Engineer: The target is the chaperone NapD from Cellvibrio: MQSKIIATELLNAPPTHLHIASFIAHVRPEKMAALKVWLTDLQQMEIHAENEQGKLVLVTESNNEQQILHLLDELRAQAGVLNAALVYHEQIDLDELAAEEQL

The starting nanobody, numbered sequentially, is: QLQLVESGGGLVQAGGSMRLSCAASGFEQILSMGWHRQAPGKQRELVAKIAIKTIVYDDSVKGRFTISRDNTKNTVYLQMNSLKVEDTAVYYCAALQLTFDSAPEYWGQGTQVTVSS

Co-folded model of the target and the binder:
Amino acid sequence: MQSKIIATELLNAPPTHLHIASFIAHVRPEKMAALKVWLTDLQQMEIHAENEQGKLVLVTESNNEQQILHLLDELRAQAGVLNAALVYHEQIDLDELAAEEQL
Amino acid sequence: QLQLVESGGGLVQAGGSMRLSCAASGFEQILSMGWHRQAPGKQRELVAKIAIKTIVYDDSVKGRFTISRDNTKNTVYLQMNSLKVEDTAVYYCAALQLTFDSAPEYWGQGTQVTVSS
Repeated sequence: MQSKIIATELLNAPPTHLHIASFIAHVRPEKMAALKVWLTDLQQMEIHAENEQGKLVLVTESNNEQQILHLLDELRAQAGVLNAALVYHEQIDLDELAAEEQL
Repeated sequence: QLQLVESGGGLVQAGGSMRLSCAASGFEQILSMGWHRQAPGKQRELVAKIAIKTIVYDDSVKGRFTISRDNTKNTVYLQMNSLKVEDTAVYYCAALQLTFDSAPEYWGQGTQVTVSS
């Protein structure tokens, strides 16, 4: 990385990384509806897939890897979540790329 | 059988426009789709990617290229405007399928884009 970043640019610099992650959660079936309400209210994770055994595949993006770990901890703490694990993580370096939100 | 099929490539004059399409068939759920390109003698490089809610572009194409996705058809598009000779390459579609136990990535066979001056 270049050391030419001026202090003002550092204060307003665009993010340098995009992280895409997925979690698998095993959830008690009777607690699934309440968990989905919580996920909807949180708005930081999306349900990508679900099966009849109570598995959820959840996906999230962040510019901050620590936020991904924080979300996993919060997910693990919800009632009815028997376990949850990070099962996919991709880091995209934005040094030569531009990023924008989908509409 | 899972397939990604690119179309829309060809010959175009510099300053012109072209639209690439990539249709995905046989996929259950696709997390993200994108375009890469490989110019002669160069390594394959990312051009544009639709992740979950973020679109990523290579700096050299930002403002000229637009990626979009039609979820009802599992199809991704690349609208390429103000084409330059340096955009000449084979363009490849890629898709990430996320399952309950893996995250395989699939690639198309590529479509040639040639920009003449």

Analyst: All structures and binding effects here are computed predictions, not measurements.

Engineer: What does I52R/I55N do in the binder's CDR2?

Analyst: Predicted binding is about the same, so the parent stays. Arg52 gives up packing against target Ile20, Thr60 and Glu61 but forms a salt bridge with Glu46. Asn55 keeps the backbone bond to target Glu100 and adds a hydrogen bond to Gln102. These gains and losses may cancel.

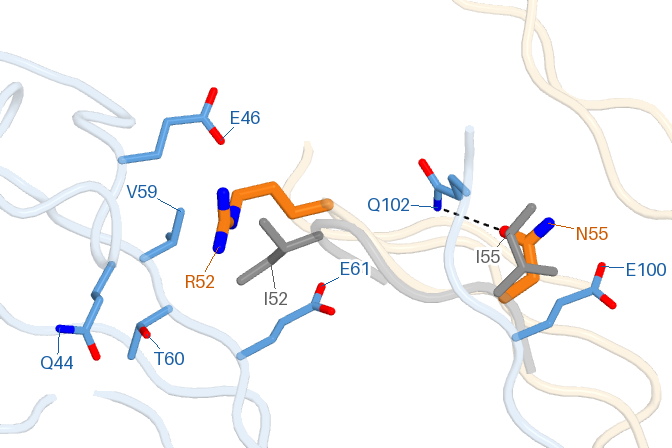
I52R/I55N near target Glu46, Glu61 and Gln102, with old side chains gray, new ones orange and target residues blue. Dashes in these pictures mark polar contacts in a single prediction; the text goes by what most predictions agree on, which may be fewer bonds.

Engineer: And T99M/F100A in CDR3?

Analyst: It is predicted to impair binding, and no reliable pose emerges. In the parent, Thr99 only grazes target Val57, whereas Phe100 lies against target Ala49, Glu50, Asn51, Lys55 and Val57. Losing that broad ring is the likelier cause, though neither change is isolated.

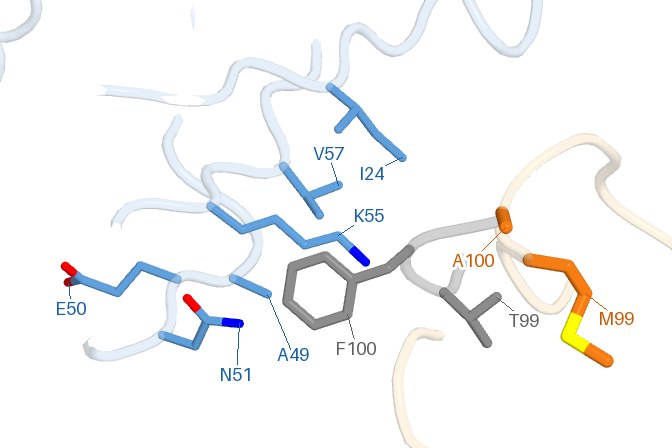
T99M/F100A beside target Ala49, Glu50, Asn51, Lys55 and Val57.

Engineer: How does I52R/V56Y fare?

Analyst: Predicted affinity falls sharply. The parent's Ile52 and Val56 touch target Val59 and Leu97 respectively. Larger replacements may fit poorly, but the mutant has no trustworthy pose to show it.

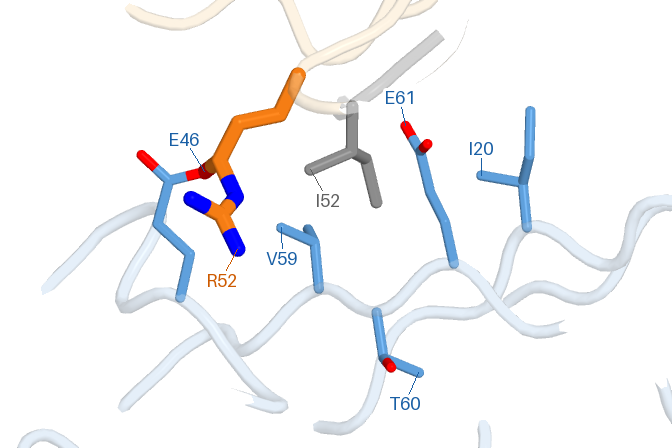
I52R near target Ile20, Glu46, Val59 and Glu61.

Engineer: What about Y57P/T99S?

Analyst: Predicted binding is weaker. Binder Tyr57 pairs its backbone with target Ala98, and proline, lacking an amide hydrogen, loses that bond. Backbone bonds to target Glu100 and Gln102 also disappear, suggesting that the whole pairing loosens. Ser99, like threonine, just brushes target Val57.

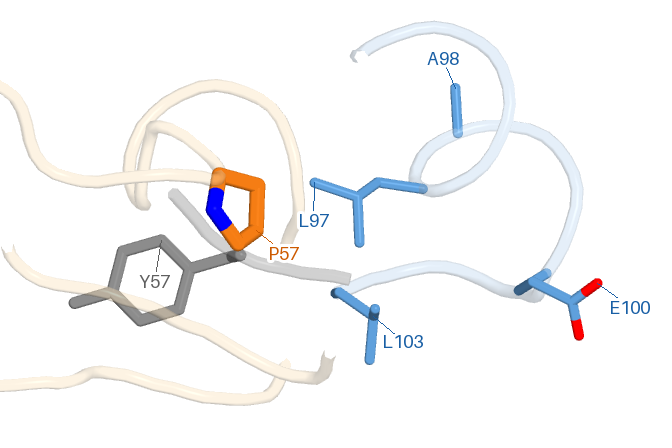
Y57P beside target Leu97, Ala98 and Glu100.

Engineer: What happens with K53Y/V56I?

Analyst: Predicted affinity rises, and this becomes the parent. Tyr53 retains lysine's contacts while adding packing and a hydrogen bond with target Glu46. Ile56, one carbon larger than valine, reaches target Leu18 and Ile92 as well as Leu97, plausibly filling a hydrophobic patch better. Either change could be responsible.

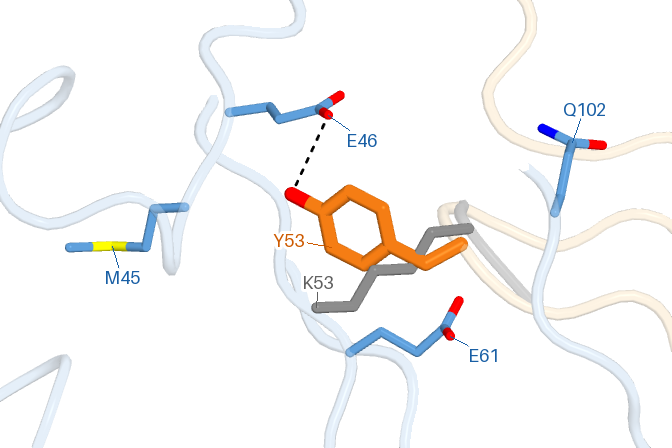
K53Y near target Glu46, Glu61 and Gln102.

Engineer: And I52R alone on that parent?

Analyst: Predicted binding is far weaker, with no dependable pose. Ile52 packs against target Val59, Thr60 and Glu61, where a long, charged side chain may be awkward. Arginine is tolerated alongside I55N in the starting design, however, so its cost seems to depend on its neighbours.

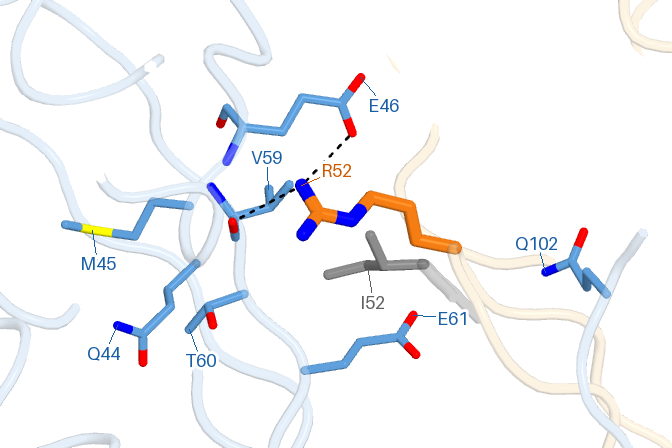
I52R beside target Glu46, Val59, Thr60 and Glu61.

Engineer: What does P104G do in CDR3?

Analyst: It is predicted to improve binding and is carried forward. Neither residue makes lasting contact with the target, but binder Phe100 gains a backbone hydrogen bond, and Asp101 a salt bridge, to target Lys55. Glycine's flexibility may let the loop resettle, outweighing lost packing at binder Leu98 and the approach of binder Glu105 to like-charged target Glu90.

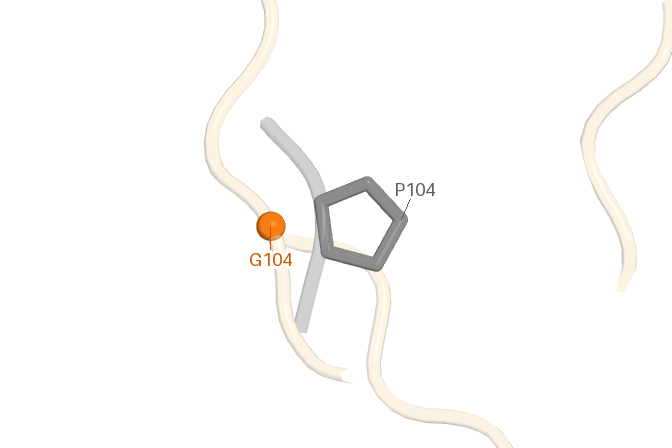
P104G, with no target residue close enough to draw.

Engineer: How about I55T/A103L?

Analyst: That mutant is far inferior by the score. Thr55 keeps the backbone bond to target Glu100 but stops packing against Gln102, which also loses its bond to binder Ile52. Leu103 touches target Tyr88, as alanine does. These modest differences do not fully explain the drop.

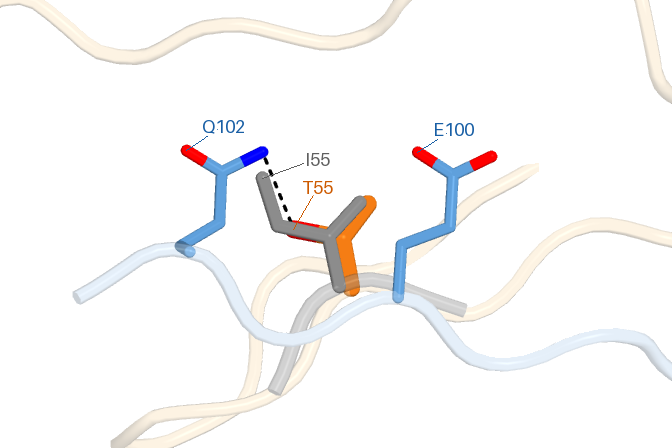
I55T beside target Glu100 and Gln102.

Engineer: And Y53N/I56W?

Analyst: Predicted affinity falls steeply, and the pose is uncertain. Asn53 removes the ring that meets target Glu46, while tryptophan may be too bulky for Ile56's place against target Leu18, Ile92 and Leu97.

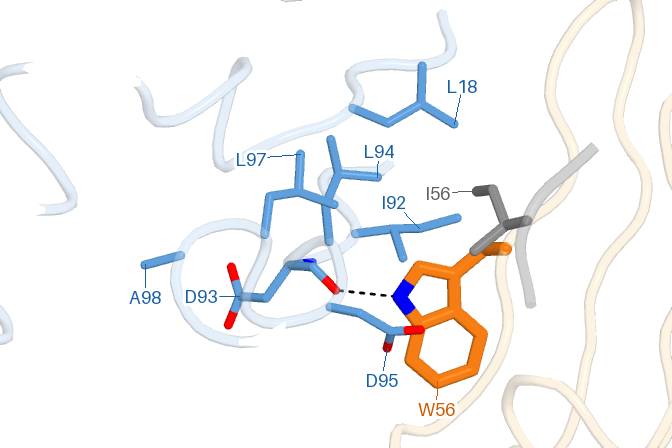
I56W near target Leu18, Ile92 and Leu97.

Engineer: What comes of Y53T/T54E?

Analyst: It is predicted to impair binding greatly. Binder Thr54 hydrogen-bonds to target Glu61 and packs against Leu18 and Ala99. Glutamate loses these contacts and puts a negative charge beside Glu61, probably repelling it. Thr53 gains a bond to target Glu61 but gives up Glu46.

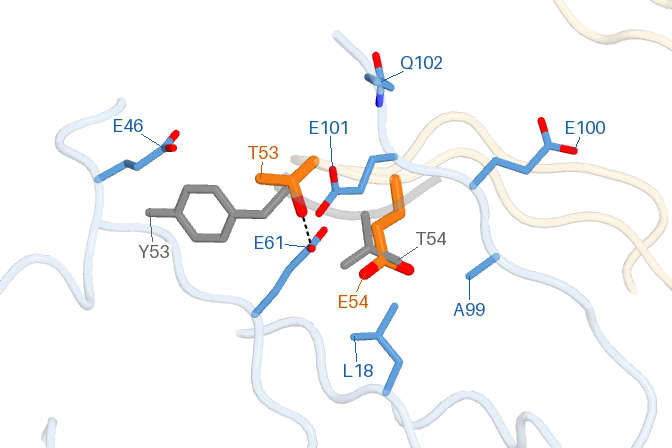
Y53T/T54E near target Leu18, Glu46, Glu61 and Ala99.

Engineer: How does A51I/L96I compare?

Analyst: It is superior by the score and becomes the parent. Ile51 keeps alanine's contact with target Ile20, adding packing against Glu61 and a backbone bond to Gln102. Ile96, like leucine, rests on target Tyr88. In CDR1, Ile30 gains a backbone bond to target His48, although binder Tyr53 loses its bond to target Glu46. Fuller packing may explain the pair's benefit.

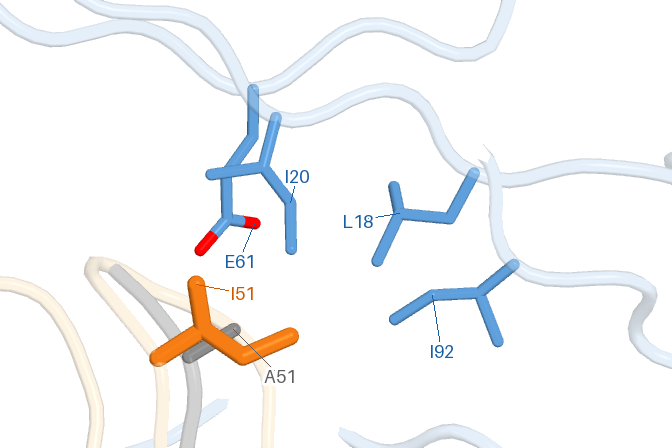
A51I near target Leu18, Ile20, Glu61 and Ile92.

Engineer: What about I56Y/I96L?

Analyst: Predicted binding is much weaker. Tyr56 touches target Ile92 but loses Leu97, so a ring may suit this patch poorly. Leu96 still meets target Tyr88, but several CDR1 contacts vanish, and that reversion may contribute.

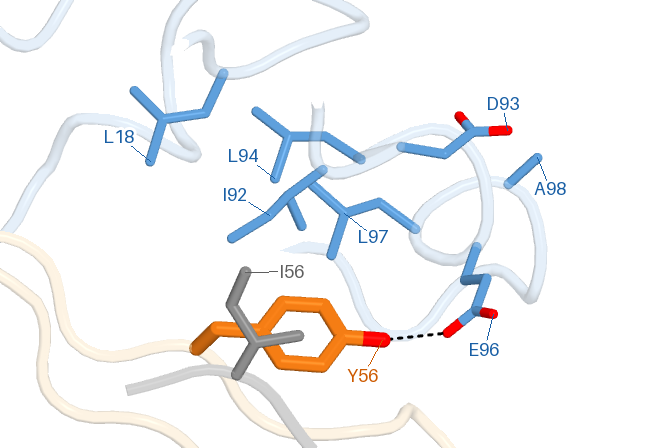
I56Y beside target Leu18, Ile92 and Leu97.

Engineer: And I51A/I96W?

Analyst: Predicted affinity falls a long way. Ala51 no longer reaches target Glu61, and Trp96, despite its size, only skims target Tyr88 and Glu90. Binder Ile30 also loses its bond to target His48. Poorer packing at either position could be responsible.

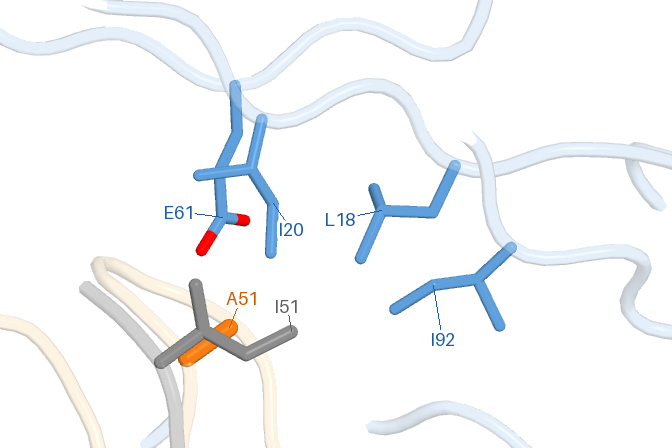
I51A near target Ile20 and Glu61.

Engineer: What does T54N/L98V do?

Analyst: The mutant is inferior by the score. Asn54 still hydrogen-bonds to target Glu61 but loses packing against Leu18 and Ala99, hinting that threonine's methyl group matters. Val98 keeps target Ser22 and Val57 and adds Tyr88, though its effect cannot be separated.

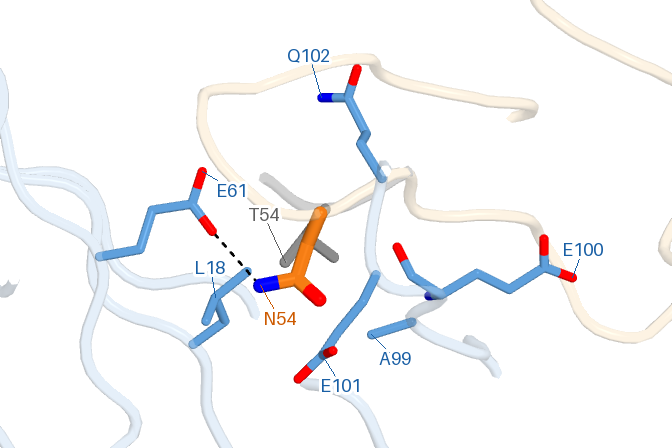
T54N beside target Leu18, Glu61, Ala99 and Gln102.

Engineer: How does I56S/D101W fare?

Analyst: It is predicted to impair binding severely, and the pose shifts. Small, polar Ser56 loses target Leu97 and scarcely reaches Ile92. Trp101 lies against target Lys55 but cannot form aspartate's salt bridge. Both losses plausibly loosen the interface.

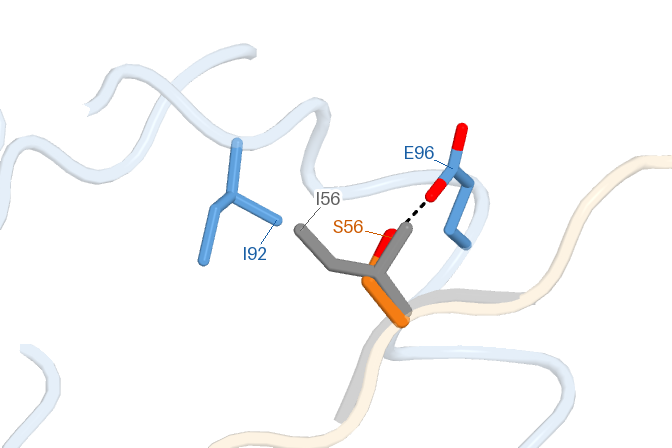
I56S near target Ile92 and Glu96, with the old binder laid onto the new pose.

Engineer: And Q29L in CDR1?

Analyst: Predicted affinity is essentially unchanged, so the parent stays. Leu29 keeps glutamine's contacts with target His48 and Ala49 and adds Val57, without evident benefit.

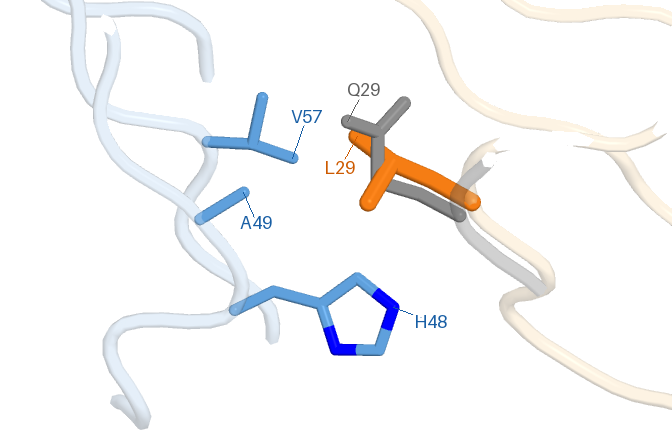
Q29L beside target His48, Ala49 and Val57.

Engineer: Which design is best overall?

Analyst: The one carrying A51I/K53Y/V56I/L96I/P104G, with a confidently modelled interface and far stronger predicted binding than the start: QLQLVESGGGLVQAGGSMRLSCAASGFEQILSMGWHRQAPGKQRELVAKIIIYTIIYDDSVKGRFTISRDNTKNTVYLQMNSLKVEDTAVYYCAAIQLTFDSAGEYWGQGTQVTVSS

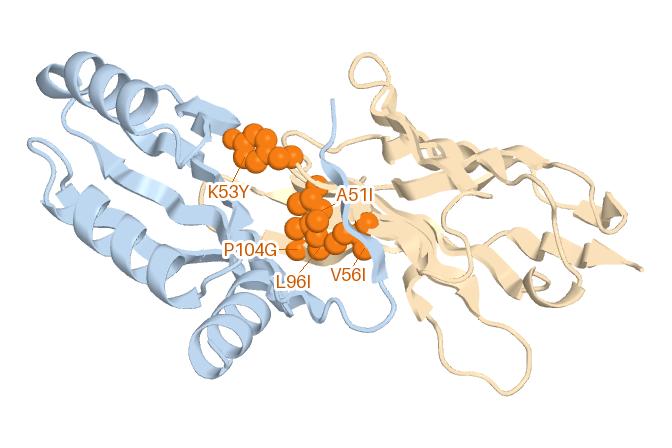
The final complex, with the target pale blue, the binder pale orange and side chains that differ from the start as orange spheres.

Engineer: What does this target want from a binder?

Analyst: The predictions favor a CDR2 whose backbone at 53, 55 and 57 pairs with target Gln102, Glu100 and Ala98. Around target Glu61, they favor branched hydrophobic residues at binder 51 and 52, tyrosine at 53, and threonine at 54 for both packing and hydrogen bonding. Binder 56 appears to need a medium aliphatic side chain against target Ile92 and Leu97.

In CDR3, they favor Ile96 against target Tyr88, aromatic Phe100 and acidic Asp101 by target Lys55, and glycine at binder 104. They argue against proline at 57, negative charge at 54, aromatics or serine at 56, tryptophan at 96, alanine at 100 and, usually, arginine at 52. Most of these preferences are inferred from paired changes, so each position's share remains uncertain.